Mutating a helical minibinder against a TetR-type regulator domain

The starting design was an 80-residue minibinder that laid its second and fourth helices against a helical surface of the target, a TetR C-terminal (Proteobacteria type) domain-containing transcriptional regulator from Sphingomonadales. All structures and binding effects described here were predicted, not measured, and could be mistaken.

Target sequence: MYARYGSKKLLFEAVILREIEDRLSFLEQHVPEHGDVRPELEELSDELLSWMLTDIHVALERVVMAEAARFPALARNLYEFGVGRTTRLVAEVLRKAEERGEIRVSDANFAAEQFISSVILSPFRRAALGVGVTSHNETSSARMRQAVDLFVYGCRPSQKGSHP

Starting binder sequence: MSSWKEAIKEFDSPFDAFDYALDKIEEEAESELEAERLIMEASFIVARLFKKRGEKGAAQIFEIAGEIVAERIEELEENQ

A model of the two together, with the target as the first chain:
């Protein structure tokens, strides 16, 4: 079989990795550095949502979801390549904001995972299920800004010693 | 060429259409290079067909898949 057993799987993996690599390489080289965590998170989220809320990337998410149970190692690798890299990117923004005293987090990687889940992956999942939009517009941008507000408020500094 | 190019028009799913094409290409191709050329062609046919049906995301996936296979063909030709 010239479309060898893993051939279709490997082809779609290559499509997914190409799409993820192009966008994430750009974002990793252009991390926002405003000195204010709110616009930094908003700018990063606008970029991610503009890329993710597109017909192709929503369609790719559906492919991954359909194949994950059959190819768990592949699904795990794609998750780490996409979500894992995005988590580290957001965690860097959060660590710098904490160094500036703007927020306080006990675990920057965990906080980044929470941020991504609520602000980025939630609208992406809705789009993949056919109950959301496949374009980042003013409505989704306004929703994103509200989610950022909620997250930043939740990470607000507390007084040291108040929790002995 | 077999009639698979006409038969794939009957599929509602671009992924099922492509799977069908792959099965027929396996039966038809006599070399790896010929198989890759047919897979590239199938990718672009599926892309164009489902683009006309409004399946833009799926069409874009298969356009990129065709480009990736074209690169594989170049590698195979360089090694011959």
């Amino acid at each position: 079989m010239y479309a060898r057993y893993g051939s279709k799987k490997l082809l779609f993996e290559a499509v997914i990795l190409r799409e993820i690599e192009d966008r994430l390489s750009f974002l990793e080289q252009h991390v926002p550095e405003h000195g204010d965590v709110r616009p930094e998170l908003e700018e990063l989220s606008d970029e991610l949502l503009s890329w993710m809320l597109t017909d192709i990337h929503v369609a790719l998410e559906r492919v991954v979801m359909a194949e994950a149970a059959r190819f768990p190692a592949l699904a795990r690798n794609l998750y780490e390549f996409g979500v894992g890299r995005t988590t580290r990117l957001v965690a860097e923004v959060l660590r710098k904001a904490e160094e500036r005293g703007e927020i306080r987090v006990s675990d920057a990687n965990f906080a980044a995972e929470q941020f991504i889940s609520s602000v980025i992956l939630s609208p992406f999942r809705r789009a993949a299920l056919g109950v959301g939009v496949t374009s980042h517009n003013e409505t989704s941008s306004a929703r994103m800004r509200q989610a950022v507000d909620l997250f930043v408020y939740g990470c607000r500094p507390s007084q040291k010693g108040s929790h002995p | 060429m077999s009639s698979w190019k006409e038969a794939i028009k009957e599929f509602d799913s671009p992924f099922d259409a492509f799977d069908y094409a792959l099965d027929k290409i396996e039966e038809e191709a006599e070399s790896e290079l010929e198989a890759e050329r047919l897979i590239m062609e199938a990718s672009f046919i599926v892309a164009r067909l489902f683009k006309k049906r409004g399946e833009k995301g799926a069409a874009q996936i298969f356009e990129i898949a065709g480009e990736i296979v074209a690169e594989r063909i170049e590698e195979l030709e360089e090694n011959q």

On binder helix 2, F15, F18, D19 and L22 lay along the target's K8, L11, F12 and V63. On helix 4, I61, F62, I64, A65, I68 and V69 covered a largely nonpolar patch around the target's L11, F12, V15 and I56. Salt bridges joined binder D19 to target K8 and binder E71 to target R18. Each round mutated the working design, meaning the best binder up to that point, and was judged against it.

The first round made D23E, at a helix 2 position with no steady hold on the target. The mutation was predicted to be neutral for binding and was not kept. The longer glutamate reached the target's R4, but this contact apparently added little.

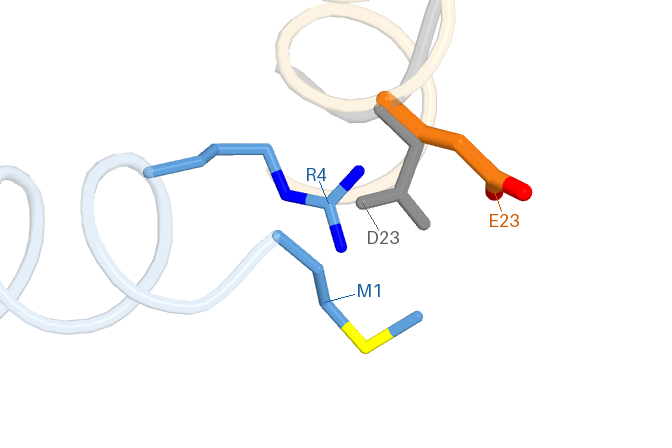
D23E near target M1 and R4, with the old side chain in gray, the new one in orange and target residues in blue. These views use one predicted model apiece and draw its polar contacts as dashes; the text goes by what most predictions agree on, which may be fewer bonds.

Round 2 applied E71W to the glutamate paired with target R18. In silico, affinity fell sharply. The tryptophan found no stable partner, and target R18 now lay against binder I64 instead of I68. Losing the charge pair was the likely cost.

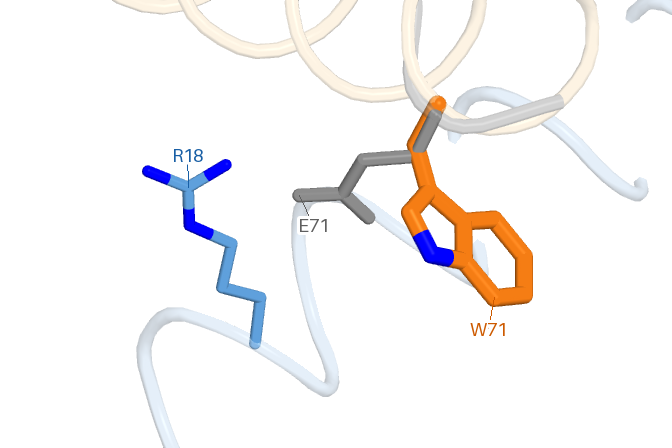
E71W beside target R18.

Round 3 tested I68V, where the isoleucine touched target L11, A14, V15 and R18. With valine included, the binder was expected to underperform the working design. Of those partners only L11 remained, suggesting that a side chain one carbon shorter could not fill the space.

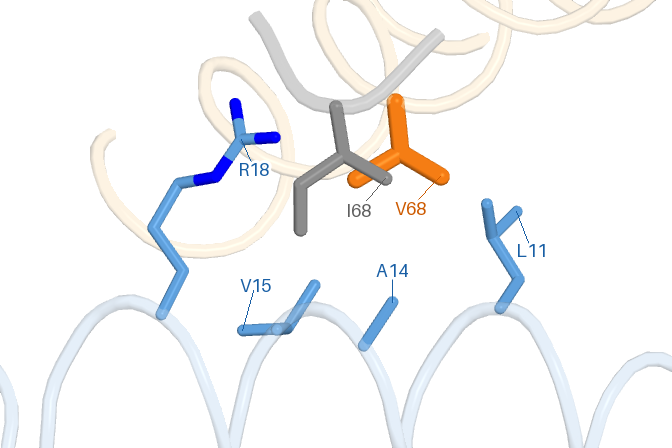
I68V with target L11, A14, V15 and R18.

Round 4 combined E32V, Q60I and E71S. Binder E32 had no regular contact, Q60 rested on target I56 and hydrogen-bonded to its backbone, and E71 paired with target R18. The variant was predicted to bind far less strongly, and it could not be placed reliably on the target. Removing both the hydrogen bond and the salt bridge was a plausible cause, though the mutations were not separated.

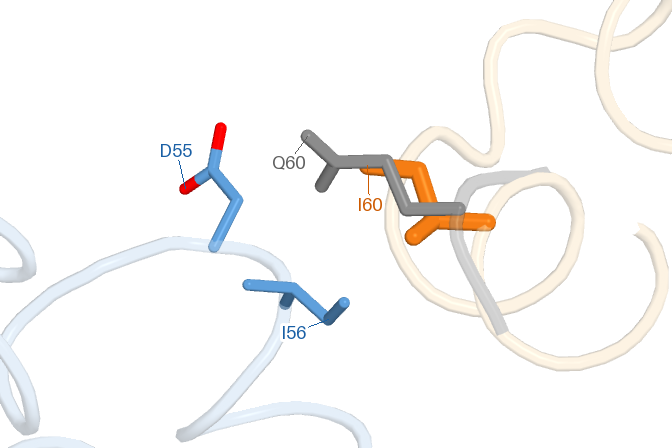
Q60I near target D55 and I56.

Round 5 returned to the isoleucine spanning target L11, A14, V15 and R18, with I68E. Computed binding went down steeply. The glutamate touched target A14 and formed a salt bridge with R18, but left L11 and V15. A charge pair seemed a poor substitute for nonpolar packing here.

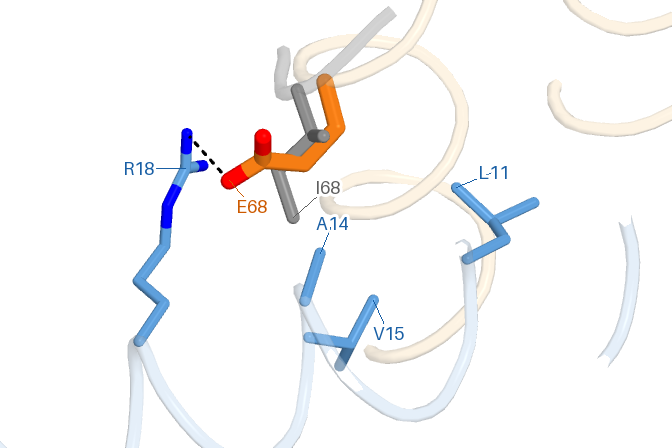
I68E with target L11, A14, V15 and R18.

Round 6 brought together D23E, A35R, I64K and A65I. Binder D23 and A35 had no lasting contacts, I64 lay on target V15 and E19, and A65 touched target L11. The set was predicted to be favorable for binding and became the working design. K64 paired with target E19 while its long chain lay on V15 and I56, and I65 reached target L11, F12 and V15, as binder I68 and V69 lost their packing on L11. E23 bridged to target R4, and R35 held nothing steadily. The charge match at 64 and fuller packing at 65 were the likeliest contributors, although neither was tested alone.

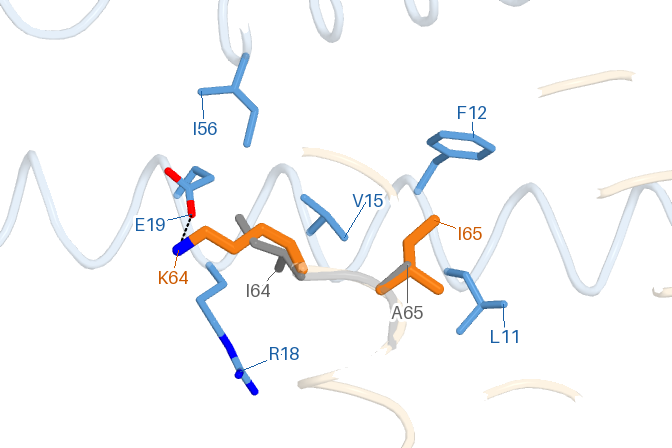
I64K and A65I with target L11, F12, V15, E19 and I56.

Round 7 introduced L22Q, A58I, Q60W and I65W. Binder L22 had rested on target R4 and K8, A58 grazed target A59, Q60 held target I56, and I65 covered target L11, F12 and V15. Modelled affinity dropped greatly. The binder shifted, with W60 spread over target V15, E19, I56 and L60, W65 off target F12, and I58 just reaching target V63. Q22 lost contact, as did binder D19, E23 and K56. The two tryptophans may have been too bulky for the original fit.

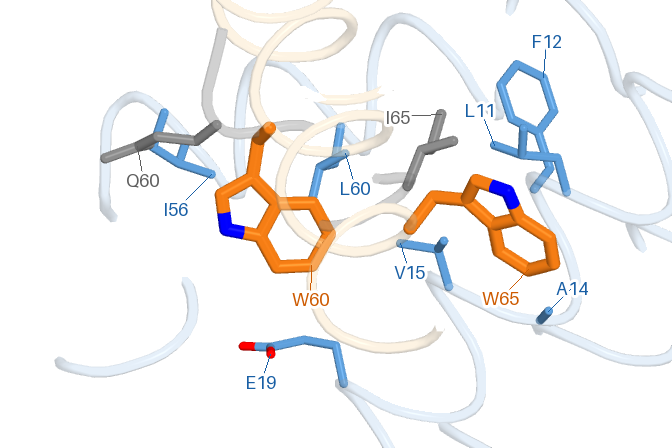
I65W and Q60W with target L11, F12, V15, E19, I56 and L60.

Round 8 made F15M, A58Y and R72I. Binder F15 sat on target F12 and V63, while A58 and R72 only brushed target A59 and L11, respectively. With these mutations the binder was expected to outbind the working design, and all three were carried forward. M15 kept the phenylalanine's partners, Y58 settled on target V63, and I72 had no steady contact. Binder L22 and E23 let go of target R4. The tyrosine may have helped by extending the nonpolar contact, but its share was not isolated.

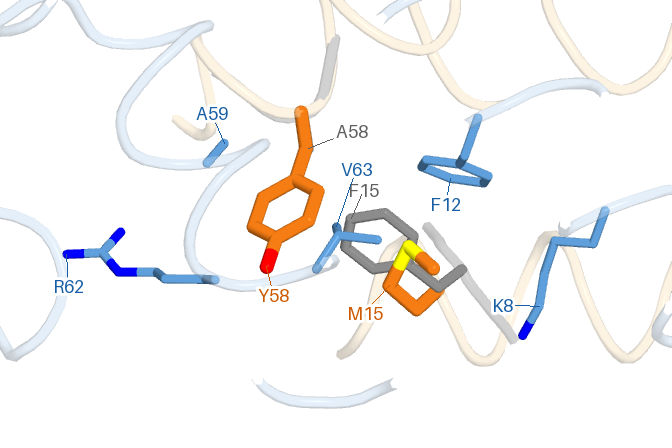
F15M and A58Y with target F12, A59 and V63.

Round 9 combined L22M, F62Y and K64F. Binder L22 touched target K8, F62 touched target F12, and K64 lay across target V15 and I56 while pairing with E19. Predicted binding was much weaker, and no dependable bound arrangement emerged. Loss of the salt bridge, or a hydroxyl pushed into nonpolar surroundings at 62, could have been responsible.

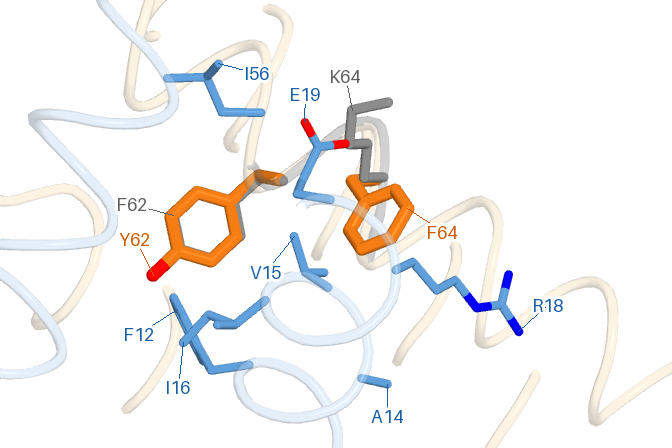
K64F and F62Y, with the variant laid onto the earlier design's pose, near target F12, V15, E19 and I56.

Round 10 applied E75K at a helix 4 position out of steady contact with the target. Computed binding went up, and the mutation joined the working design. The lysine made no stable contact either, while binder M15 slipped off target V63 and V69 loosened from target L11. The contacts did not explain the gain.

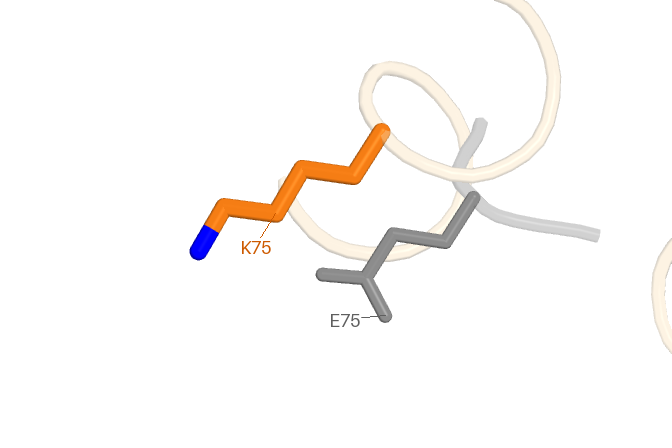
E75K, with no target residue close enough to be drawn.

Round 11 tested V69M, where the valine only skimmed target L11. It was predicted to be neutral for binding and was not retained. The methionine reached target Y5 and L11, so extra contact at this edge seemed to be worth little.

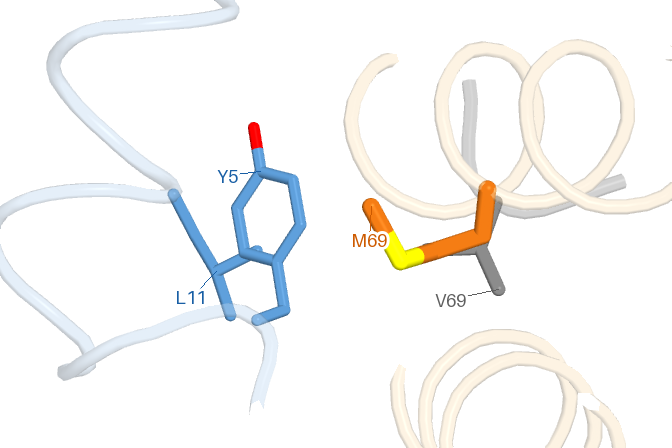
V69M with target Y5 and L11.

Round 12 made E26P in helix 2, where the glutamate by then had no regular target partner. In silico, affinity was essentially unaltered, and the working design stayed as it was. The proline also lacked a partner, though binder L22 picked up target L11. Proline often disrupts helices, but this position apparently tolerated it.

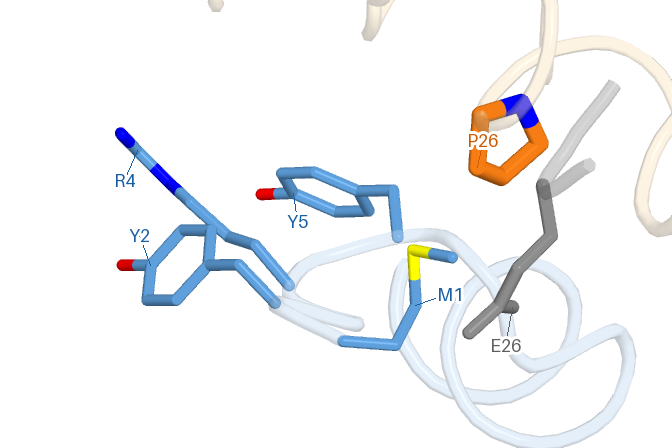
E26P near target M1, Y2, R4 and Y5.

Round 13 combined D19M, L22M, R35F and I68V. Binder D19 and L22 met target K8, the former through a salt bridge, R35 sat near the like-charged target R4, and I68 covered target A14, V15 and R18. The variant was expected to fall far short of the working design. The binder moved, with M19 on target K8 and F71, M22 on target K8 and L11, F35 grazing target Y2 and R4, and V68 off target A14. Losing the salt bridge probably compounded the cost already seen for I68V alone.

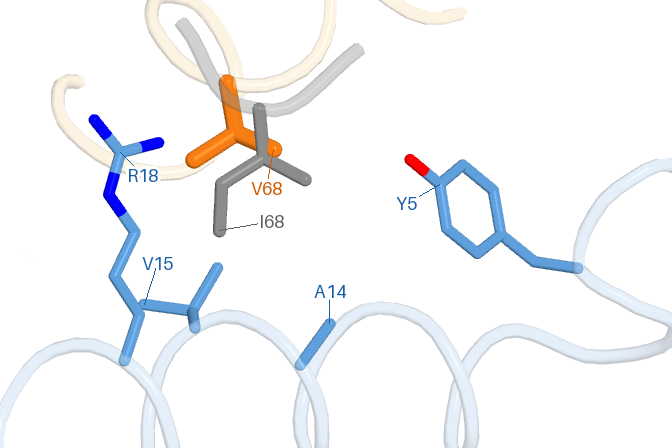
I68V with target A14, V15 and R18.

Round 14 introduced E23F, I39L and G57N. Binder E23 had no firm contact, I39 brushed target L11, and G57 just met target D55, I56 and A59. The variant was predicted to bind far less strongly. In a shifted pose, N57 touched target A59 and hydrogen-bonded to R62, L39 met target Y2, and F23 stayed free. Binder M15 left target F12, and K56 left target D55. A side chain in place of the glycine may have pushed the binder out of position.

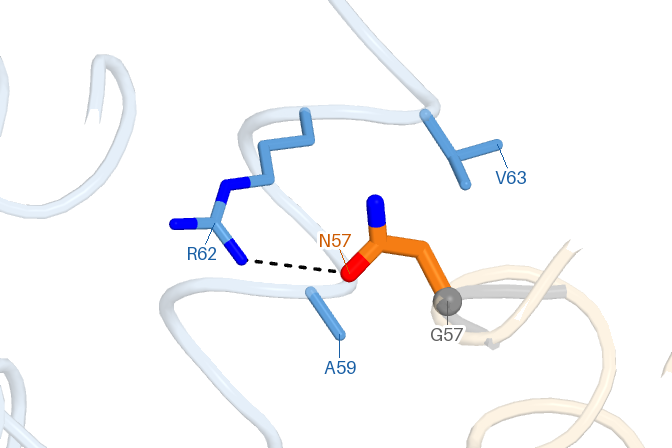
G57N, with the old binder laid onto the new pose, near target A59, R62 and V63.

Round 15 made F18T, E23D and E71S. Binder F18 lay on target K8 and L11, E23 had no steady partner, and E71 paired with target R18. Computed binding went down markedly. T18 kept only target L11, and neither D23 nor S71 held the target. Since exchanging the acids at 23 had earlier made little difference, the lost ring and salt bridge were the likelier causes.

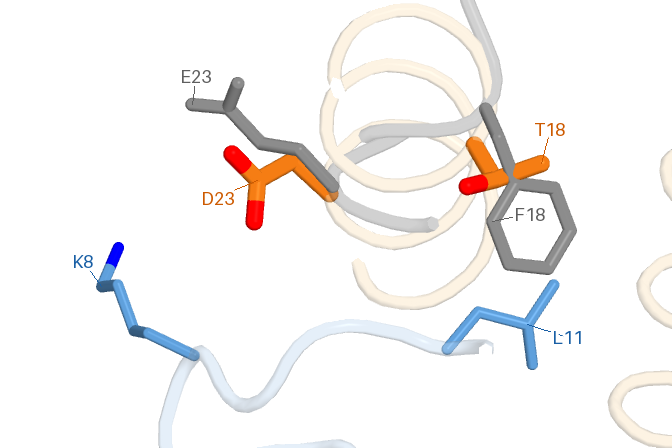
F18T and E23D, with the old binder laid onto the new pose, near target K8 and L11.

Round 16 combined M15F, F18L and I68A. Binder M15 touched target F12, F18 touched target K8 and L11, and I68 touched target A14, V15 and R18. The set was predicted to be highly unfavorable for binding, and the binder found no convincing placement. Shrinking both 18 and 68 probably removed too much nonpolar surface.

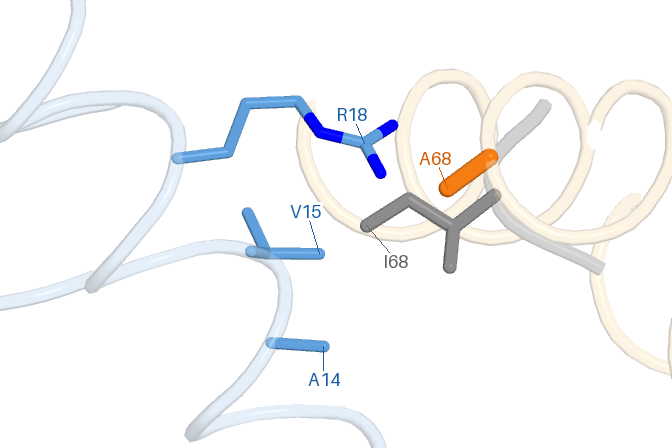
I68A with target A14, V15 and R18.

Round 17 applied K51L, Y58A, I65A and I72V. Binder Y58 covered target A59 and V63, and I65 covered target L11 and F12, while K51 and I72 had no stable contacts. Modelled affinity was lower. A58 only grazed target A59, A65 kept just target L11, and L51 and V72 stayed free. Binder I61 and K64 also lost target I56. The two alanines probably left the interface underfilled.

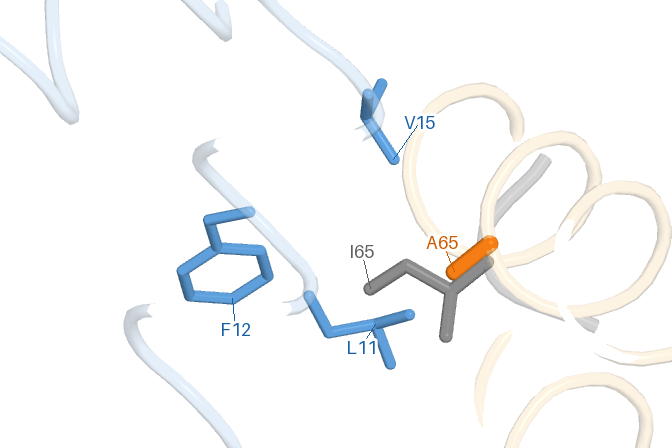
I65A with target L11, F12 and V15.

Round 18 made E26V, K64I and I65A. Binder E26 had no steady partner, K64 lay on target V15 and I56 and paired with E19, and I65 sat on target L11 and F12. This binder was expected to underperform the working design by a wide margin. V26 remained free, I64 touched target V15 and E19 without a charge pair, and A65 lost target F12. Binder I68 and V69 regained target L11, evidently without compensating. The result supported the joint value of K64 and I65.

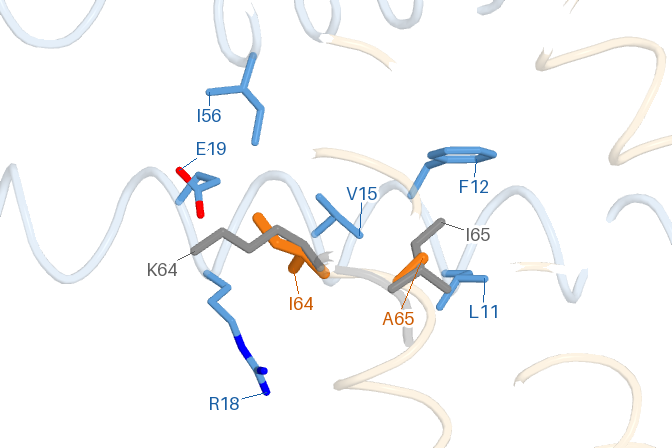
K64I and I65A with target L11, F12, V15, E19 and I56.

The best design overall came from round 10 and carried F15M, D23E, A35R, A58Y, I64K, A65I, R72I and E75K. It was predicted to bind far better than the starting design, with a confidently modelled interface.

Final binder sequence: MSSWKEAIKEFDSPMDAFDYALEKIEEEAESELERERLIMEASFIVARLFKKRGEKGYAQIFEKIGEIVAEIIEKLEENQ

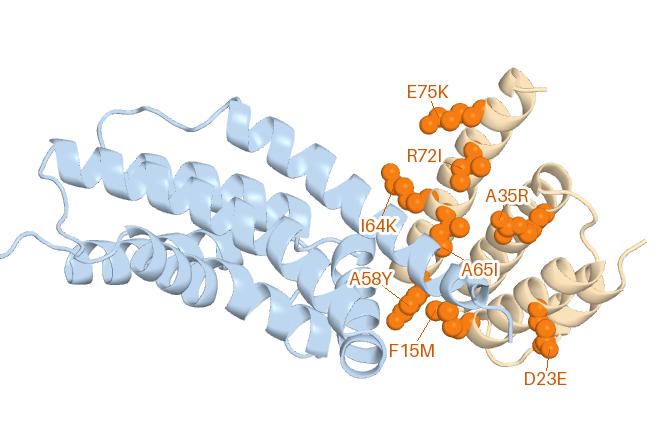
The final complex, with the target in pale blue, the binder in pale orange and side chains that differ from the start as orange spheres.

The predictions favored a well-filled nonpolar center over the target's L11, F12, A14, V15 and I56, supplied by binder M15, F18, I61, F62, I65 and I68, with Y58 extending it to target A59 and V63. Isoleucine at 68 had the most direct support, since both valine and glutamate fared worse as single mutations. Around this center they favored complementary charges, with binder D19 facing target K8, K64 facing target E19, and E71 facing target R18, together with the hydrogen bond from binder Q60 to the backbone of target I56. Of these polar residues, only E71 was tested alone. Lysine at 75 was also preferred, for no visible reason, whereas the single changes at 23, 26 and 69 made little difference. The changes to avoid, often judged only in combination, were shrinking 18, 58, 65 or 68, removing those three salt bridges, placing tryptophan at 60 and 65, and giving position 57 a larger residue than glycine.